# Fitting a nanobody to a GIY-YIG domain-containing protein

This site on a GIY-YIG domain-containing protein poses a mixed chemical problem. Lysines, arginines and glutamines, which are comfortable in water, sit beside nonpolar side chains on a surface made of helix, strand and loops. A binder has to cover the greasy parts without stranding polar groups. All structures and outcomes here are computed predictions, untested by experiment.

Target sequence: MYYVYFLKSIKDGKLYIGSTPDLKKRFRQHQQGQSKATKSRRPFKLIYYEAYSHKDDAKAREKFYKTGWGKNHMNKHLPKTLLS

Starting nanobody (VHH): EVQVVESGGGLVQPGGSLRLSCAASGFTLSSDDVILGWYRQAPGNQHERVAIIYLGGDTEYPDSVKGRFTISRDNAKNTGYLQMNSLKSEDTAVYYCAAWVITENNRIYWGQGTQVTVSS

Folding the sequences together gives this model.
């Protein structure tokens, strides 16, 4: 399985969106400071993920969520999740 | 039962030192799984984070306590610590430890708090 996931920074309240074949491992890597993009924004909550059987579908979905259309979609369909 | 319990607070003179303890039960304080933090609240003020130790062991402190406070953990004793040196009257507050267990997504365990009073 391949995952698209949302991390919410406790420090700044903003999202980080990524994809991975191993969600538990990748989340630990972020919390351990192994990603420059997220190190200064720790700690994070894992607030949402989607699972896909094919890597390319997960990558396309990650790309979608990083667009203005994707942000509109998440705000419409995940309002309580994004406030968590 | 899963909890953290603070101890080691008390009355101390300006310039003195205290060591707070945060004893965990019902889970293991693991550097691979638990983020540990210390927070304080004085009457009429918001909670202020005074120390955090992230996964991987790196630490962070606000300027108000940097160089005076040190967070640590002893995994063998299942206990976190806050060493507070060169205490000032401004450090008077209730101190709370918080443990974030990342395998239990969005679960933070807060202690009951321990009073620290810095007074002549």
């Amino acid at each position: 399985m391949y995952y698209v996931y949302f991390l919410k920074s406790i420090k700044d309240g903003k999202l980080y969106i990524g994809s991975t074949p191993d969600l538990k491992k990748r989340f630990r890597q972020h919390q351990q400071g192994q990603s420059k993009a997220t190190k200064s924004r720790r700690p994070f909550k894992l607030i949402y993920y989607e699972a896909y059987s094919h890597k390319d579908d997960a990558k396309a979905r990650e790309k979608f969520y990083k667009t203005g259309w994707g942000k509109n979609h998440m705000n419409k369909h995940l309002p309580k999740t994004l406030l968590s | 039962e899963v909890q953290v319990v603070e101890s080691g607070g008390g009355l101390v003179q300006p310039g003195g030192s205290l060591r707070l303890s945060c004893a965990a039960s019902g889970f293991t304080l693991s550097s691979d799984d638990v983020i540990l933090g210390w927070y304080r609240q004085a009457p009429g003020n918001q909670h202020e984070r005074v120390a955090i130790i992230y996964l991987g062991g790196d630490t962070e402190y606000p300027d108000s306590v940097k160089g005076r406070f040190t967070i640590s953990r002893d995994n063998a004793k299942n206990t976190g610590y806050l060493q507070m040196n060169s205490l000032k009257s401004e450090d008077t507050a209730v101190y709370y430890c918080a443990a974030w267990v990342i395998t239990e997504n969005n679960r933070i365990y807060w202690g009951q708090g321990t009073q620290v009073t810095v007074s002549s």

Numbering runs sequentially along each chain, without an antibody scheme. At the start, binder D33, D58 and E60 form salt bridges with target R28, R42 and K11, respectively. Each design mutates the reference, meaning the best binder so far.

## Design 1: I102E

Put simply, I102E is predicted to make this binder hold the target less tightly. In CDR3, I102 only grazes target F27, R28 and Q31, and with glutamate the binder has no reliable placement. An acid near R28 looks attractive, but the cost of taking it out of water beside F27 may outweigh any pairing. I102 stays.

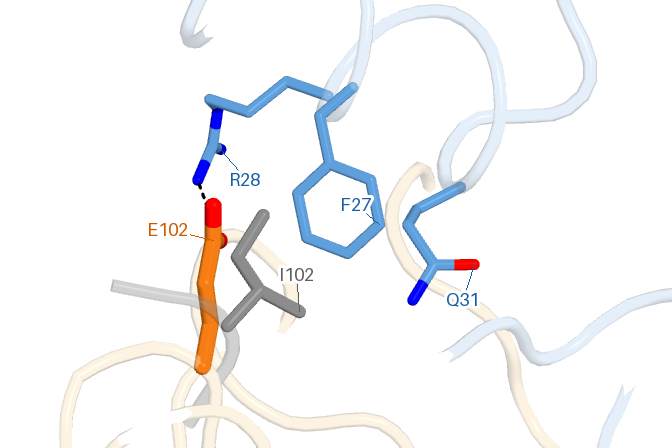
I102E beside target F27, R28 and Q31, with the old side chain gray, the new one orange and target residues blue. In every panel, a dashed line is a polar contact in that particular model; some don't hold up in repeat predictions, and the text doesn't count them.

## Design 2: G56Q

Computationally, the binder carrying G56Q binds less well than the reference. G56 in CDR2 makes marginal contact with target Q32, and the mutant's position is uncertain. The loop may need glycine's small size or backbone freedom, and G56 is retained.

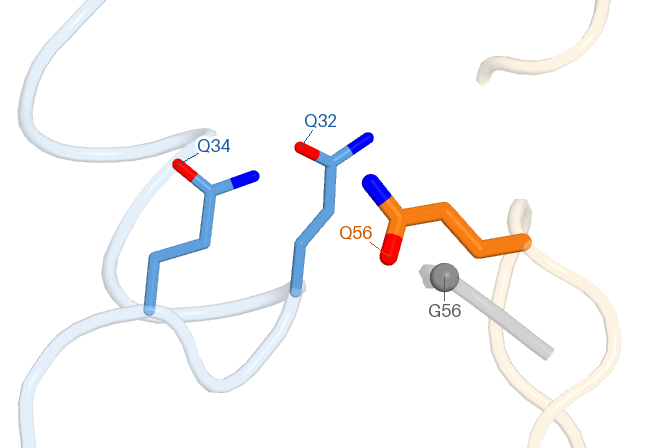
G56Q with target Q32 and Q34.

## Design 3: L55I

In this screen, L55I is predicted to leave binding about unchanged. Either side chain at this CDR2 position rests against target Q31 and Q32, so the branching seems unimportant. The reference keeps leucine.

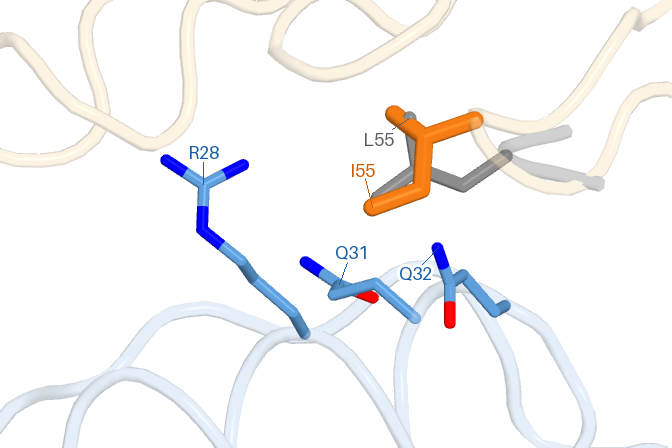
L55I with target R28, Q31 and Q32.

## Design 4: I35V

Relative to the reference, I35V gives a roughly equivalent predicted binder. I35 in CDR1 brushes target Q31 and P43, while the shorter valine reaches only P43. Elsewhere, binder Y54 loses its hydrogen bond to the backbone of target R42, and binder R49 approaches the similarly charged target K11. These shifts have no evident net cost, but the mutation is not adopted.

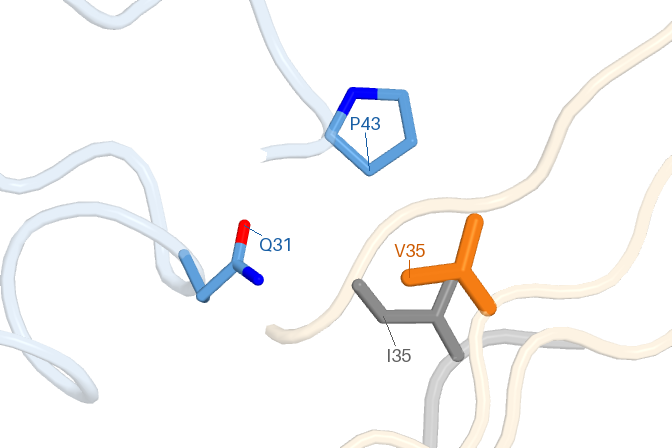
I35V with target Q31 and P43.

## Design 5: N106G

In short, N106G is predicted to make the binder stick much more tightly. N106 in CDR3 lies against target K45, whereas glycine lightly touches F27, F44 and K45. Binder I35 now packs against target Q31 and P43, although binder W100 loses its contact with K45 and binder R49 nears target K11. Removing the side chain plausibly lets the nanobody settle into a better fit. This design becomes the reference.

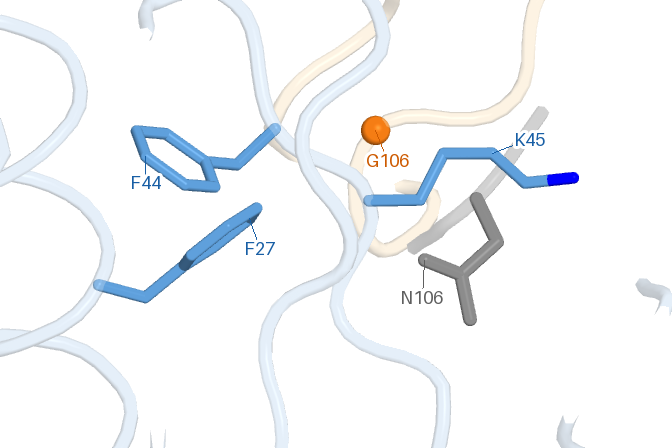
N106G with target F27, F44 and K45, the old binder overlaid on the new pose.

## Design 6: G57N

By computation, the G57N binder binds comparably to the reference. Neither residue at this CDR2 position makes a consistent target contact, which probably explains the tolerance. G57 stays.

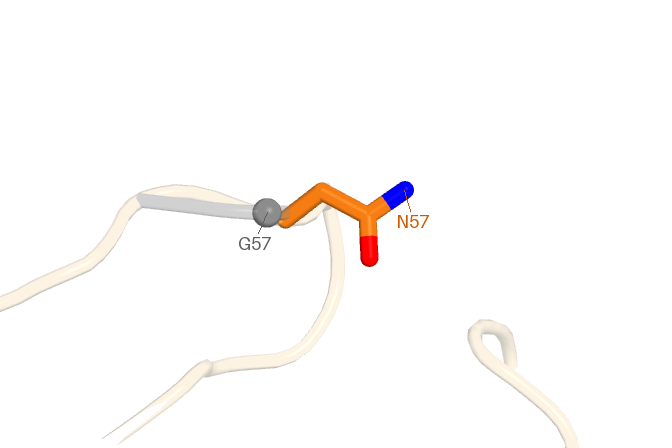
G57N, with no target residue close enough to draw.

## Design 7: W100D

The screen predicts that W100D greatly weakens binding. W100 in CDR3 covers target I10 and P43, and the aspartate variant finds no dependable pose. Those nonpolar side chains offer a carboxylate nothing to replace its water, a likely reason for the loss. The reference stands.

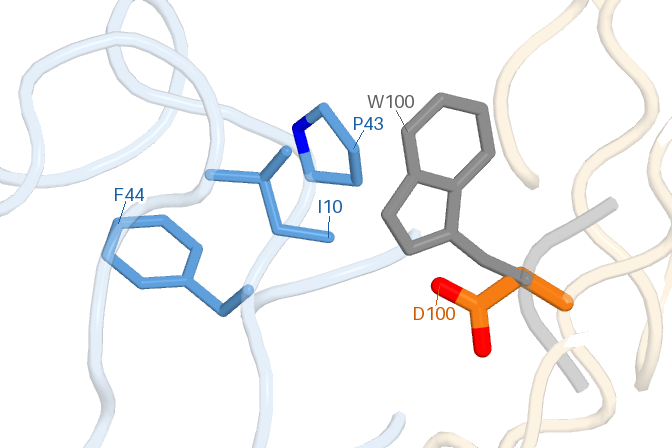
W100D with target I10, P43 and F44.

## Design 8: W100V

Compared with the reference, W100V yields a far better binder in the prediction. Valine packs against the same target residues as tryptophan, I10 and P43, so the contacts alone don't explain the gain. Taken with W100D, it suggests that the position needs nonpolar character and that a compact group fits more easily than a bulky ring. W100V joins N106G in the reference.

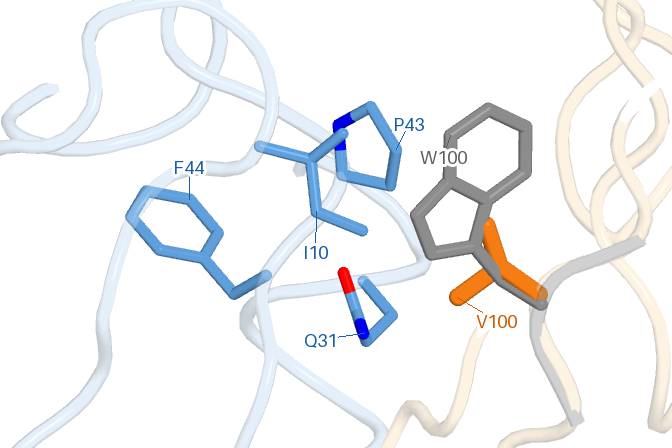
W100V with target I10, Q31, P43 and F44.

## Design 9: G106N

Simply put, G106N is expected to loosen the binder's grip greatly. G106 now skims target I10, F27, Q31, F44 and K45, and restoring asparagine leaves no trustworthy pose. Glycine's advantage therefore persists alongside V100, perhaps because the loop lies too near the target to house a side chain. G106 stays.

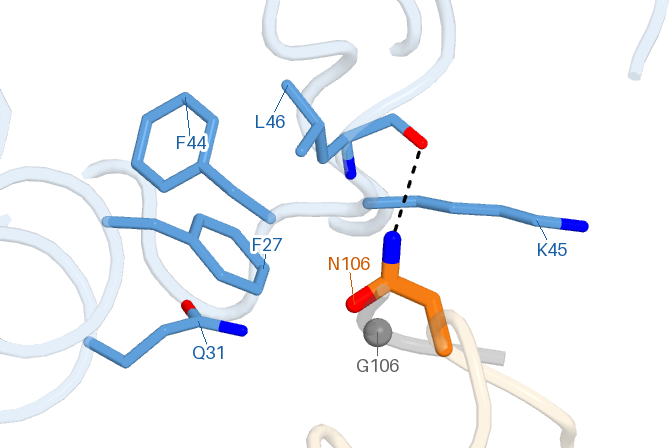
G106N with target F27, Q31, F44, K45 and L46.

## Design 10: D58Y

As modelled, the D58Y binder binds far less favorably than the reference. D58 in CDR2 forms a salt bridge with target R42. Tyrosine instead lies against target G13 and K14, with the binder in a different pose. The new packing apparently cannot replace the charge pair, and D58 is kept.

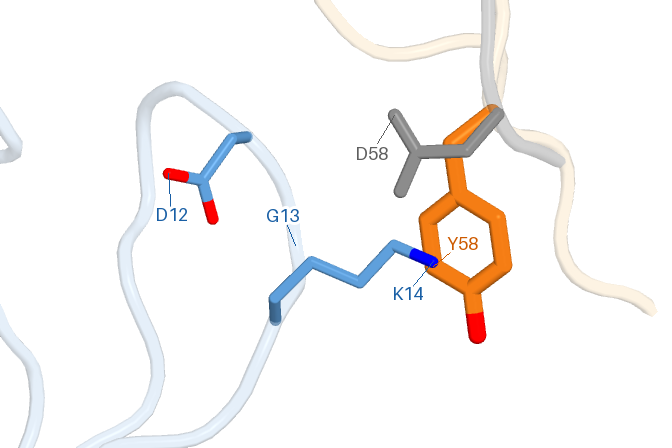
D58Y with target D12, G13 and K14, the old binder overlaid on the new pose.

## Design 11: I108V

In the screen, I108V leaves predicted binding essentially unchanged. I108 in CDR3 sits against target I10, and valine keeps that contact while adding K45. An extra contact need not bring a gain, and the reference retains isoleucine.

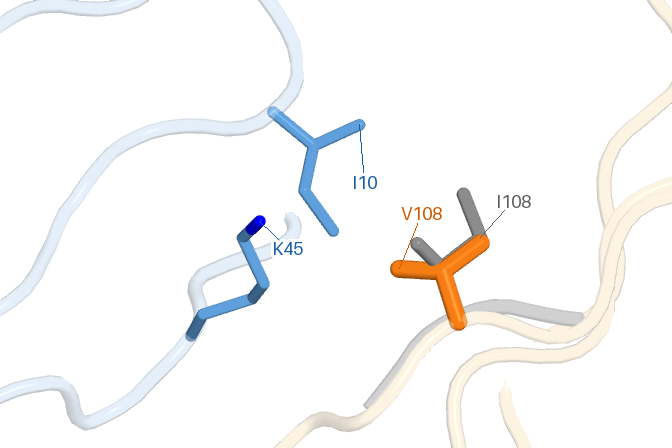
I108V with target I10 and K45.

## Design 12: D58W

Against the reference, D58W makes a much poorer predicted binder. The salt bridge to target R42 disappears, and tryptophan finds no lasting contact in return. Both aromatic replacements point to the value of the charge, though their bulk could also contribute. D58 remains.

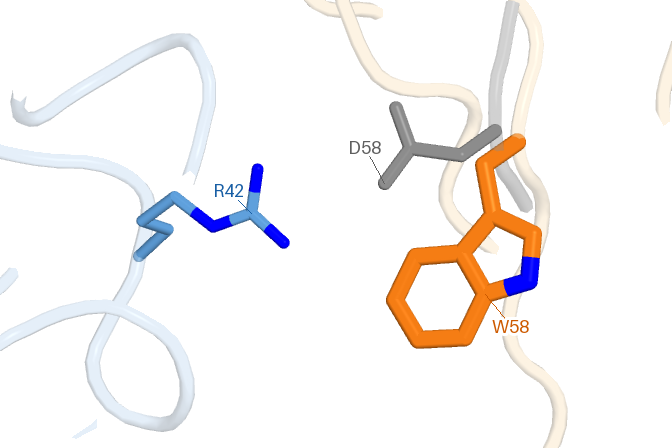
D58W with target R42.

## Design 13: I102Y

In plain terms, I102Y is predicted to make the binder stick less tightly. In the current reference, I102 packs against target F27 and Q31. Tyrosine contacts target F27 and R28 and hydrogen-bonds to the backbone of K24, but binder D33 loses its salt bridge with R28. The new bond seems a poor trade for that neighboring interaction, so I102 stays.

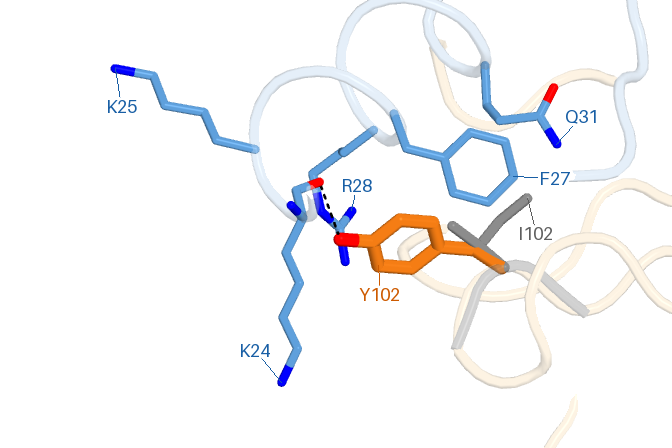
I102Y with target K24, K25, F27, R28 and Q31.

## Design 14: G106M

Computationally, the binder carrying G106M binds much worse than the reference. Glycine's light contacts around target F27, F44 and K45 give way to an unresolved binding position. Even a flexible, nonpolar side chain fares badly, suggesting that space matters more here than polarity. The mutation is dropped.

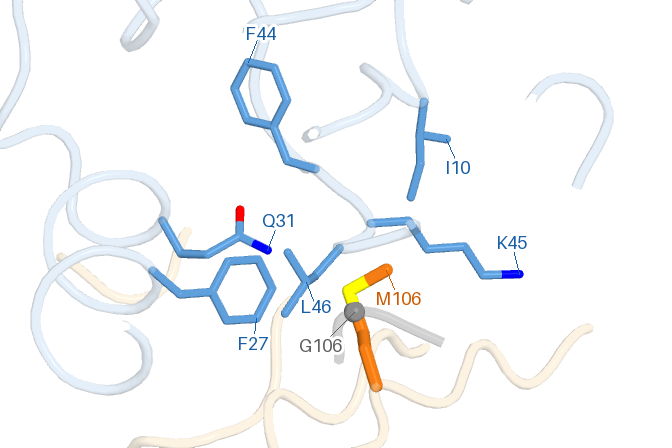
G106M with target I10, F27, Q31, F44, K45 and L46.

## Design 15: L55D

In this screen, L55D is predicted to weaken binding sharply. Leucine lies against target Q31 and Q32, while aspartate keeps only Q32. Binder Y54 gains a hydrogen bond to the backbone of target R42, evidently without compensating. Since isoleucine is tolerated, this spot probably favors a nonpolar group spanning both glutamines. L55 is retained.

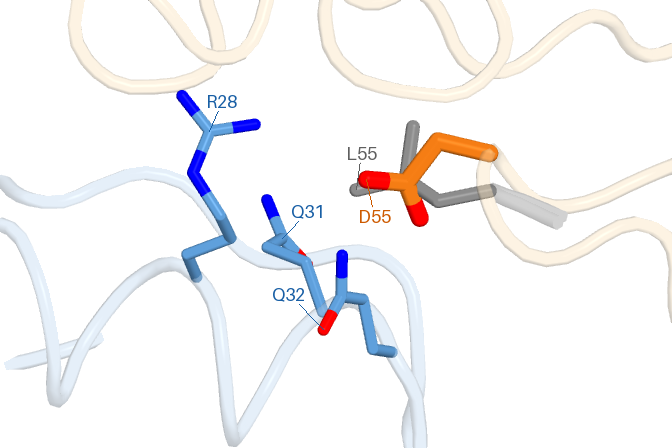
L55D with target R28, Q31 and Q32.

## Design 16: G106W

Relative to the reference, G106W is expected to make a far poorer binder. Where glycine grazes target I10, F27, Q31, F44 and K45, tryptophan leaves the binder without a credible placement. As with asparagine and methionine, crowding is the likely cause, and glycine stays.

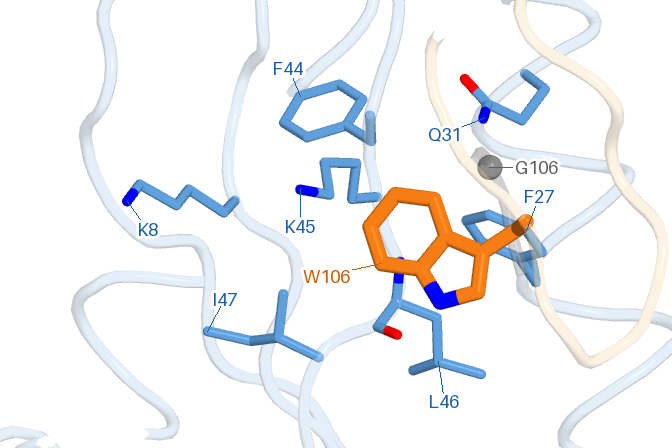
G106W laid onto the earlier design's pose, with target residues including F27, Q31, F44, K45 and L46.

## The binder with W100V and N106G

The best design overall carries W100V and N106G and is predicted to bind far better than the start, with a confidently modelled interface.

Final sequence: EVQVVESGGGLVQPGGSLRLSCAASGFTLSSDDVILGWYRQAPGNQHERVAIIYLGGDTEYPDSVKGRFTISRDNAKNTGYLQMNSLKSEDTAVYYCAAVVITENGRIYWGQGTQVTVSS

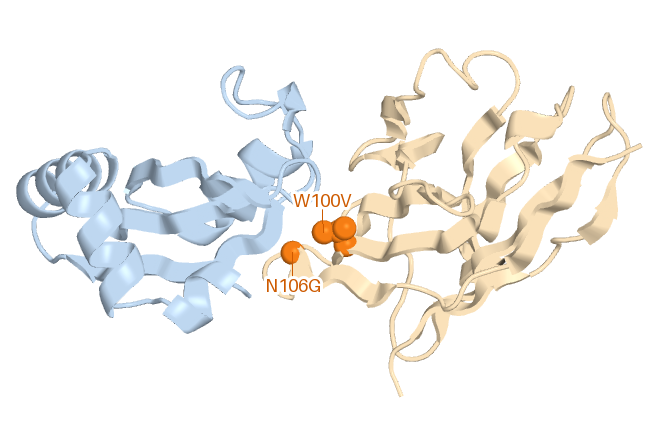
The whole final complex, with the target pale blue, the binder pale orange and the changes W100V and N106G as orange spheres.

## What this target wants

The predictions favor a compact CDR3 surface: glycine at binder position 106, valine at 100 against target I10 and P43, and isoleucine at 102 against F27 and Q31. Isoleucine or valine serves at binder 108 beside target I10, and leucine or isoleucine at binder 55 across target Q31 and Q32.

Around that packing, they favor acids facing the arginines, with binder D58 paired to target R42 and, on less direct evidence, binder D33 to target R28. Binder N105 also makes a backbone-to-backbone hydrogen bond with target L46, though no mutation tests it.

The changes to avoid are acids at binder positions 55, 100 and 102, aromatic rings at 58, 100 and 102, glutamine at 56 and, judging by all three tried, a side chain at 106.